Designing a minibinder for a bacterial phosphopantetheinyl transferase

A lone tryptophan sits in a helix of our target, on a surface where leucines and an isoleucine mingle with arginines and lysines. The target is a 4'-phosphopantetheinyl transferase domain-containing protein from a Clostridiales bacterium, and its partner is a 93-residue minibinder. All structures and binding outcomes here come from computer prediction, with nothing measured in an assay.

Target sequence: MSATEQNTLQDQILVVFADKSDFDQALRSVGVEKVERNEQGKPYIPDSPYFISFSHKGEVSVAAISDHEVGVDIENVTAPRNITRLSRLFDDSEVPESLYDFYRLWTAKEAMGKYNGTGINLAVLKQKTVDVRHLDYGDYIIGVVGKGDISLKVF

Starting binder: QLTSDGDIDLSDVEVIKFDNFDDPDKPPILSFAIDLGDGALYFVQYDKKTDEVSYELVDGEDLPVEITVDEGAEFDDDSDVVDPSAFTITNLQ

Structure prediction before any mutation:
């Protein structure tokens, strides 16, 4: 994160979207030079007050960067799934009516697991989705968990 | 590798991997949904460090199966669709 961009991320979430091959360069352009991972594989920025979460789908990558804990997940909404069967993993009240609705729920659960630092387990899948926000970009849906206004930067 | 003693049609098995922070270099607990077709849907966790598998029925009829991960199986961090041959699913009946 550049000094100027870091100074503007109070109560905000920056979502960086890039081709996978350009992702490291995109992160550097917003001031993120070095990312490490804890024992569970959760990424963090060493010696920084900022939090980061990653997700990859096909040839694209996203990061969410914030001054608060954050989780992010990306999916391609055109990929076919057995949404009736897979939605049985979710809370009983969460019954998707379309492939898009399924991916909205799916990215929410994945982002919640990343936010929690646990990744996905059955408890996270069964927990009713609250406070997850979504961005649409082309055929992609991006689920974001975290405090503050969301901005998207596409590289 | 799928195995069966002829009581379960494993040709319809689907395996979906959840996003585990996309870090292939750490031995995290990996999480999957395994759908045995007309049978049961399981939530499955694999601890790469201990080589232990746990699973819980989510939907359908509980089949008397044992689920293990084949030795040396690798999982693509870019794909949530998994070749079922990474697992051995054994009918215990």

Every mutation is in the binder. Each variant is made from the best design so far and compared with it, beginning with the starting binder.

Problem: Ser31 hydrogen-bonds to the backbone of target Ile120, Ala33 grazes target Leu86 and Leu89, and Glu56 rests against target Leu122. Would you expect Ser31Thr/Ala33Val/Glu56Gln to help the binder engage?

Solution: No, it should hinder engagement, so we keep the starting design. Val33 meets target Leu89 and Gln56 stays with Leu122, but Thr31 loses the hydrogen bond. That loss may contribute, though the three mutations cannot be separated here.

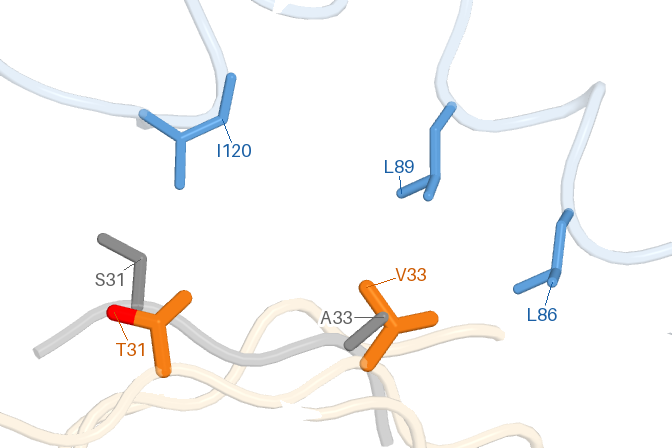
Ala33Val and Ser31Thr near target Leu86, Leu89 and Ile120, with old side chains gray, new ones orange and target residues blue. Only one of the repeated predictions is pictured each time, with dashes for its possible hydrogen bonds; a bond that most other predictions lack is treated as absent in the text.

Problem: In a binder loop, Phe18 contacts target Trp106, Glu110, Ile120 and Leu125, while Phe21 nestles among target residues 40–43, Lys114 and 117–119. Strand residue Gln45 skims target Ile120 and Asn121. Does Phe18Leu/Phe21Tyr/Gln45Asn reduce affinity?

Solution: Yes, predicted affinity decreases. On the target, Leu18 reaches Leu89 and Trp106, Tyr21 keeps only Lys114 and Gly119, and Asn45 finds no steady partner. Binder Asp22 also loses hydrogen bonds, suggesting a loosened loop.

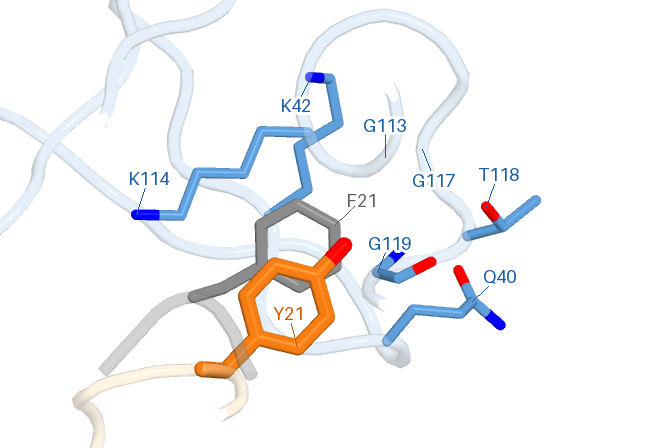
Phe21Tyr with target Gln40, Lys42, Lys114 and Gly117 to Gly119.

Problem: Ile16, on the first strand, lies against target Arg81, Leu86 and Trp106. Loop residues Lys26 and Ala40 lightly brush the target near Arg37 and Arg85, respectively. Indicate whether Ile16Val/Lys26Ala/Ala40Asn raises, lowers or preserves binding.

Solution: It preserves predicted binding, and the starting design stays. Val16 gives up target Arg81 but retains Leu86 and Trp106, which may be hydrophobic contact enough. Ala26 loses its faint contacts, and Asn40 remains peripheral.

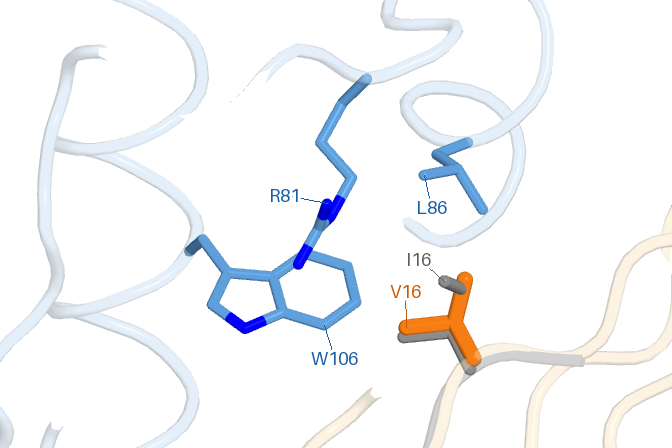
Ile16Val with target Arg81, Leu86 and Trp106.

Problem: Phe18 sits by target Trp106, Phe21 lies between two target loops, and Asp78 forms a salt bridge with target Lys20. Should Phe18Asp/Phe21Tyr/Asp78Glu help engagement?

Solution: No, modelled engagement seems unaffected, and the variant is set aside. The binder shifts position. Asp18 hydrogen-bonds to the target's Ile120 backbone but approaches the like charge of Glu110. Tyr21 contacts target residues 40–42, and Glu78 keeps its bridge. New salt bridges from binder Asp12 and Glu14 to target Arg85 may offset the lost aromatic packing.

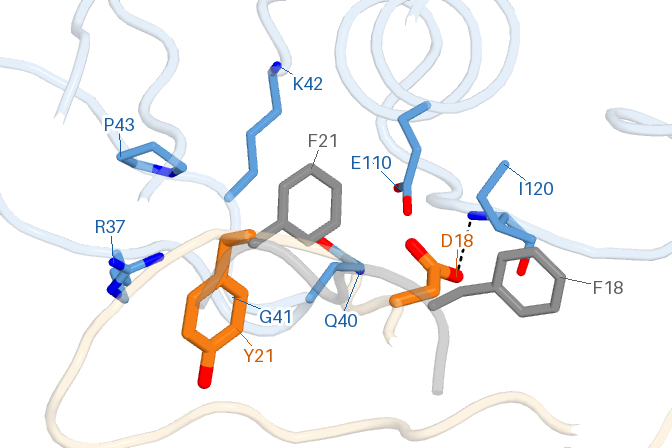
Phe21Tyr and Phe18Asp with target Arg37, Gln40 to Pro43, Glu110 and Ile120.

Problem: Phe21 spreads its ring between the target loops. On the fourth strand, Glu56 touches target Leu122, and Asp59 pairs with target Arg85 and Arg88. Does Phe21Gln/Glu56Phe/Asp59Glu reduce affinity?

Solution: Yes, computed affinity falls. Gln21 only skims its surroundings, Phe56 remains against target Leu122, and Glu59 bridges to Arg88 alone. Losing either the ring or the Arg85 pairing could account for the drop.

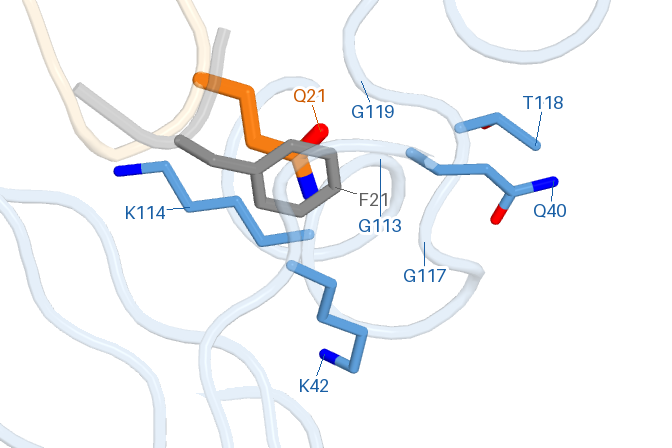
Phe21Gln with target Gln40, Lys42, Lys114 and Gly117 to Gly119.

Problem: Tyr46, on the third strand, has no lasting contact with the target. Does Tyr46Trp raise, lower or preserve binding?

Solution: It preserves predicted binding and is not adopted. Trp46 makes no steady contact either, so the larger ring presumably has nothing to offer the interface.

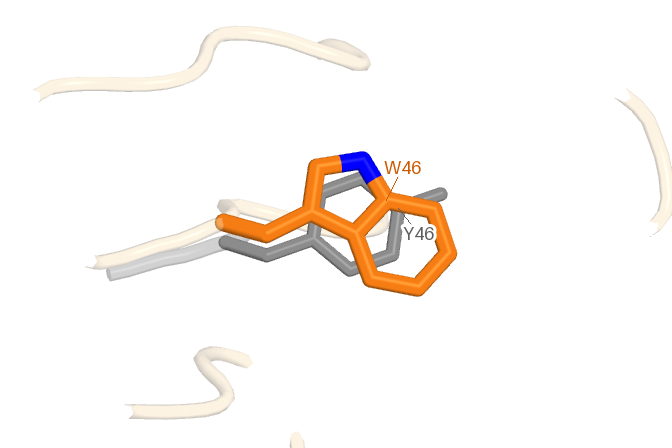
Tyr46Trp, with no target residue close enough to draw.

Problem: Leu2 and Pro64 sit in loops and Thr68 on the fifth strand, none in steady contact with the target. Would you expect Leu2Val/Pro64Ile/Thr68Lys to help engagement?

Solution: Yes, it should help, and this becomes the best design so far. The new side chains also stay off the target, although binder Gly39 gains a backbone hydrogen bond with target Arg85. An indirect effect on the binder's shape is possible, but the contacts explain little and single out no mutation.

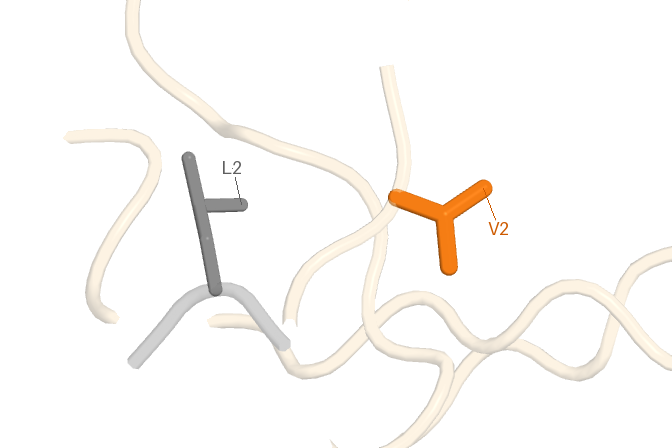
Leu2Val, with the old binder laid onto the new pose and no target residue close enough to draw.

Problem: Glu56 lies against target Leu122. Does Glu56Gln, on its own, reduce affinity?

Solution: No, predicted affinity seems steady, and we keep Glu56. Glutamine makes the same contact, so the charge appears dispensable. This points suspicion for the first variant's decline toward Ser31Thr or Ala33Val.

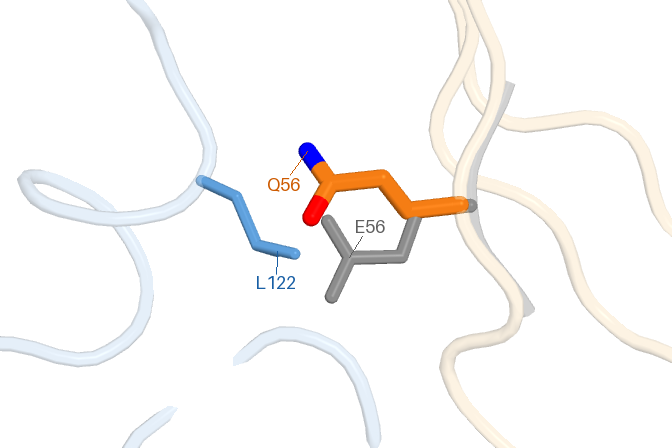
Glu56Gln beside target Leu122.

Problem: Gly39, in a loop, has a backbone hydrogen bond with target Arg85, while Lys17 and Lys49 have no regular target partners. Indicate whether Lys17Tyr/Gly39Tyr/Lys49Glu raises, lowers or preserves binding.

Solution: It lowers modelled binding. None of the new residues holds a contact, the Arg85 bond disappears, and binder Phe18 slips from target Glu110 and Leu125. Glycine may allow a backbone bend that tyrosine resists, though the other mutations could contribute.

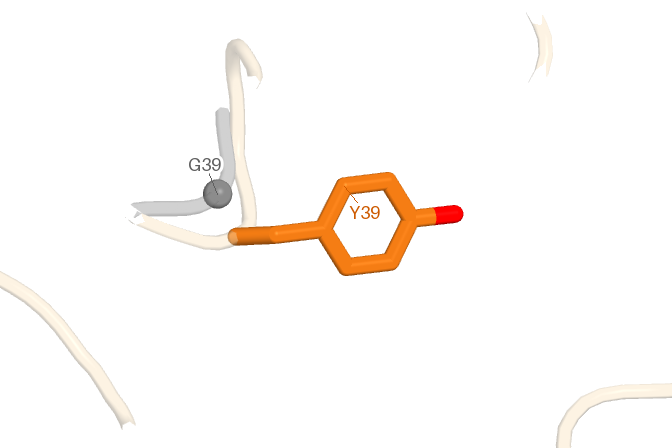
Gly39Tyr, with no target residue near enough to show.

Problem: Pro27 grazes target Gln40, Ala33 sits lightly by target Leu86 and Leu89, and Leu41 presses against target Arg85 and Leu89. Should Pro27Arg/Ala33Met/Leu41Val help engagement?

Solution: No, it should hinder engagement severely. Arg27 hydrogen-bonds to the backbone of target Thr118, Met33 contacts both leucines, and Val41 moves to Arg88. Meanwhile, binder Asp19 loses a salt bridge with target Lys114. Reshaping the sheet's face may displace the binder despite the added contacts.

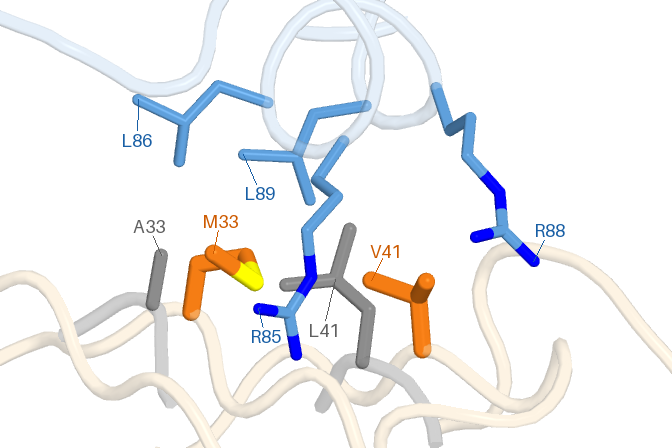
Leu41Val and Ala33Met with target Arg85, Leu86, Arg88 and Leu89.

Problem: Loop residue Pro28 makes only glancing contact with target Glu39 and Gln40. Does Pro28Leu reduce affinity?

Solution: Yes, affinity is predicted to decrease. Leu28 just brushes target Glu39, a change too small to explain the result. Proline's rigid backbone may help shape this loop.

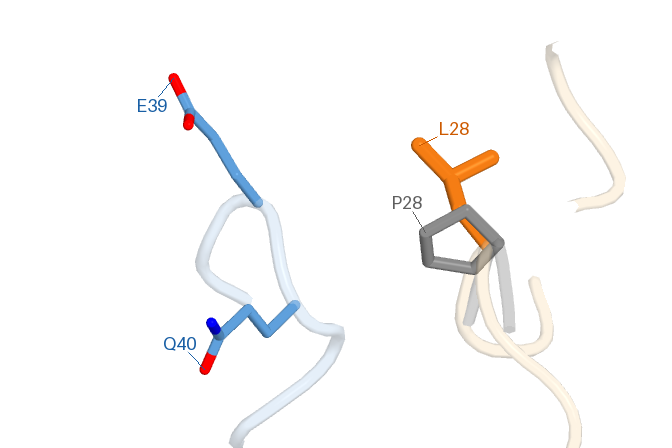
Pro28Leu near target Glu39 and Gln40.

Problem: Asp59 forms salt bridges with Arg85 and Arg88 on a target helix. Does Asp59Ala raise, lower or preserve binding?

Solution: It lowers predicted binding. Ala59 still touches target Arg88 but cannot pair with either arginine. Since nothing else is mutated, this is good evidence that the carboxylate matters.

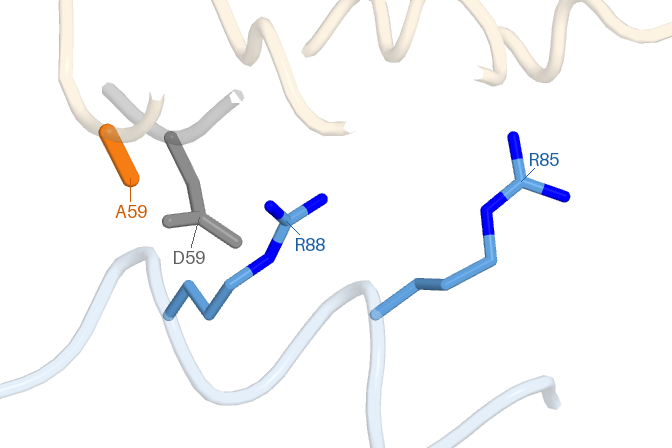
Asp59Ala with target Arg85 and Arg88.

Problem: Ser31 bonds to the target's Ile120 backbone, and Asp59 pairs with the two arginines. Phe43, on the third strand, lies against target Ile120, Asn121, Leu122 and Leu125. Would you expect Ser31Glu/Phe43Lys/Asp59His to help engagement?

Solution: No, predicted engagement is far poorer. The model cannot place the binder reliably, so there are no new contacts to read. Adding charges beside a hydrophobic patch while removing the arginines' partner is a plausible cause.

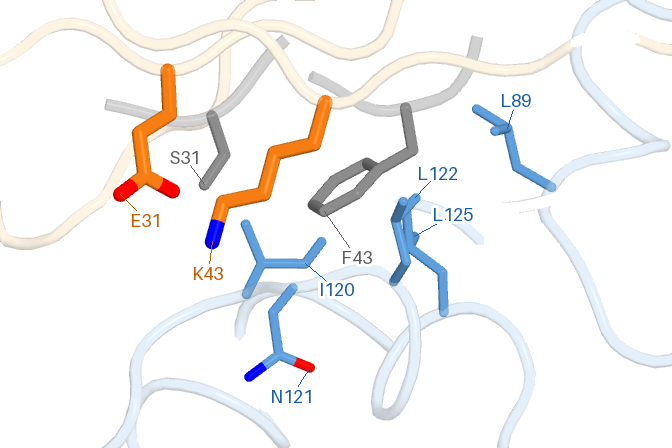
Phe43Lys and Ser31Glu with target Leu89, Ile120, Asn121, Leu122 and Leu125.

Problem: Phe21 fills the space by target Lys42 and Lys114, Ala40 grazes target Arg85, and Asp59 bridges target Arg85 and Arg88. Does Phe21Glu/Ala40Gln/Asp59Tyr reduce affinity?

Solution: Yes, computed affinity drops. Glu21 hydrogen-bonds to target Ser53 and the Phe54 backbone but leaves residues 117–119. Gln40 loses contact, and Tyr59 hydrogen-bonds to target Arg88. These polar links apparently cannot replace the ring and salt bridges.

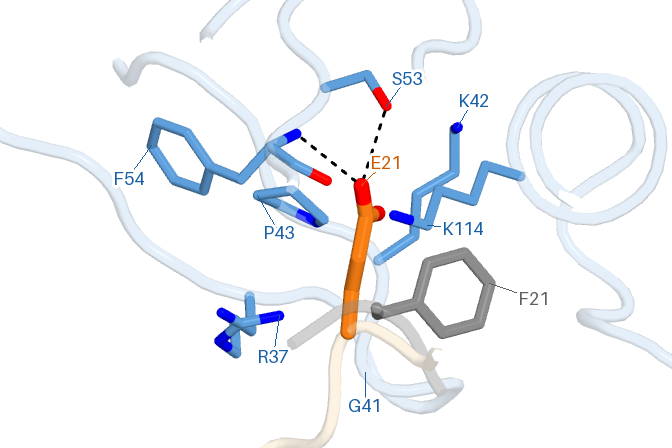
Phe21Glu with target Arg37, Pro43, Ser53, Phe54 and Lys114.

Problem: Leu41 contacts target Arg85 and Leu89, Glu56 touches target Leu122, and Asp78 pairs with target Lys20. Indicate whether Leu41Asp/Glu56Val/Asp78Tyr raises, lowers or preserves binding.

Solution: It lowers predicted binding sharply. Asp41 gains a salt bridge with target Arg88, but Val56 and Tyr78 only skim the surface. Bridges to target Lys20, Lys57 and Arg85 are lost, which together with the missing leucine probably outweighs the gain.

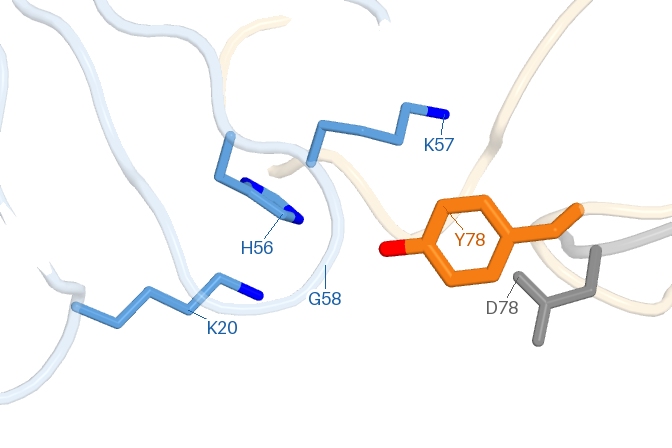
Asp78Tyr with target Lys20, His56, Lys57 and Gly58, the old binder laid onto the new pose.

Problem: Phe43 rests against target Ile120, Asn121, Leu122 and Leu125. Should Phe43Tyr help engagement?

Solution: No, it should hinder engagement greatly. Tyr43 keeps its other neighbors but loses target Ile120, and binder Ser31 loses its hydrogen bond to that same residue. The only addition is a hydroxyl, which suggests a snug, hydrophobic spot with little room for a polar group.

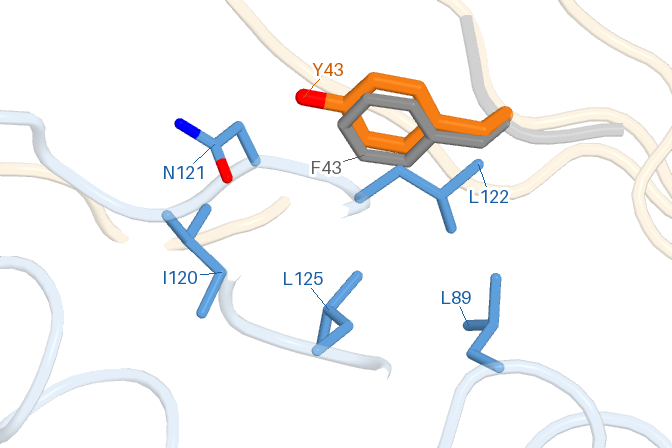
Phe43Tyr with target Leu89, Ile120, Asn121, Leu122 and Leu125.

Problem: Loop residue Asp19 hydrogen-bonds to target Ser55, pairs with Lys114 and has a backbone bond with Glu110, despite lying near the target's acidic Asp73. Lys26 touches target Gly41, and Ala40 grazes target Arg85. Does Asp19Tyr/Lys26Tyr/Ala40Gln reduce affinity?

Solution: Yes, modelled affinity falls steeply. Tyr19 merely brushes target Glu110, Tyr26 makes faint contacts, and Gln40 has none that last. Losing the aspartate's polar network is a likely contributor, though it is not tested alone.

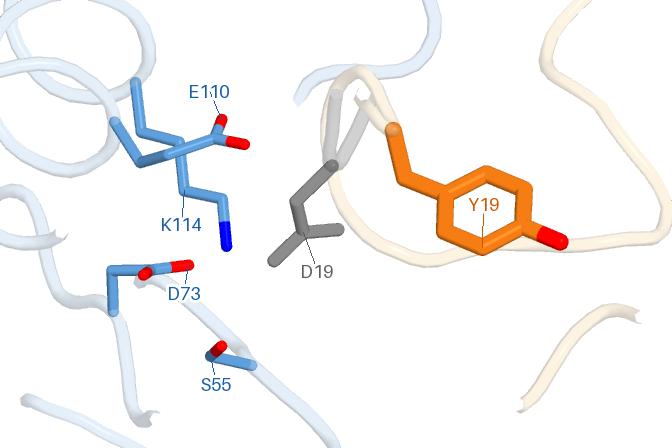
Asp19Tyr with target Ser55, Asp73, Glu110 and Lys114.

Problem: Loop residue Pro27 lightly touches target Gln40. Does Pro27Val raise, lower or preserve binding?

Solution: It raises predicted binding and is carried forward. Val27 itself only grazes target Gln40 and Gly41. Nearby, binder Asn20 gains packing and a hydrogen bond with target Ile120, and Asp22 forms a salt bridge with target Arg37, while backbone bonds from Phe21 and Asp22 to that arginine disappear. Removing this proline may let the loop settle differently.

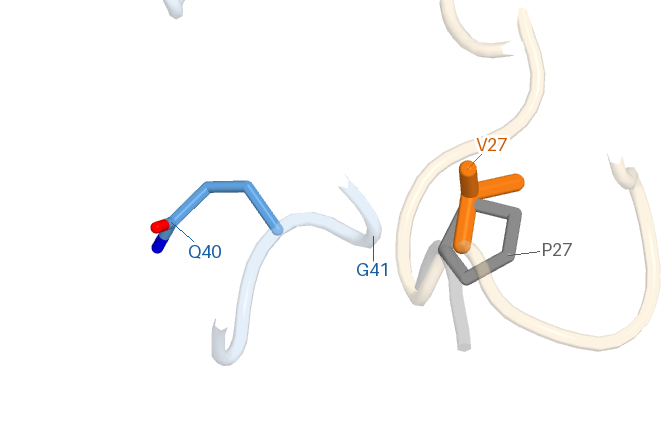
Pro27Val near target Gln40 and Gly41.

The best design overall carries Leu2Val/Pro27Val/Pro64Ile/Thr68Lys. It is predicted to bind better than the starting design, and its interface is modelled with confidence.

Final binder: QVTSDGDIDLSDVEVIKFDNFDDPDKVPILSFAIDLGDGALYFVQYDKKTDEVSYELVDGEDLIVEIKVDEGAEFDDDSDVVDPSAFTITNLQ

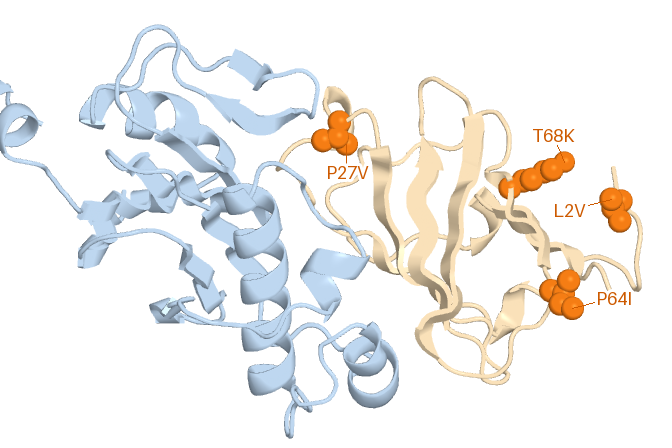
The final complex, with the target pale blue, the binder pale orange and side chains that differ from the start as orange spheres.

So what does this target want? The predictions favor phenylalanine at binder position 43, against target Ile120, Leu122 and Leu125, and aspartate at 59, facing target Arg85 and Arg88. Single mutations support both. Combined mutations suggest, less firmly, keeping a small hydrogen-bonding Ser31, hydrophobic Leu41, flexible Gly39, and acidic Asp19 and Asp78. Binder Asp22, Asp35 and Asp80 supply further partners for the target's positive charges.

Binder Ile16 and Phe18 cover target Trp106, and Phe21 lies between the target loops, although valine at 16 is tolerated and a shifted pose accommodates Asp18 with Tyr21. Position 56 needs no charge. Away from the main contacts, the predictions favor valine at 27, proline at 28, and the trio of Val2, Ile64 and Lys68. They argue against a polar group at 43, against removing the acid at 59, and against assuming that a new contact makes up for those it displaces.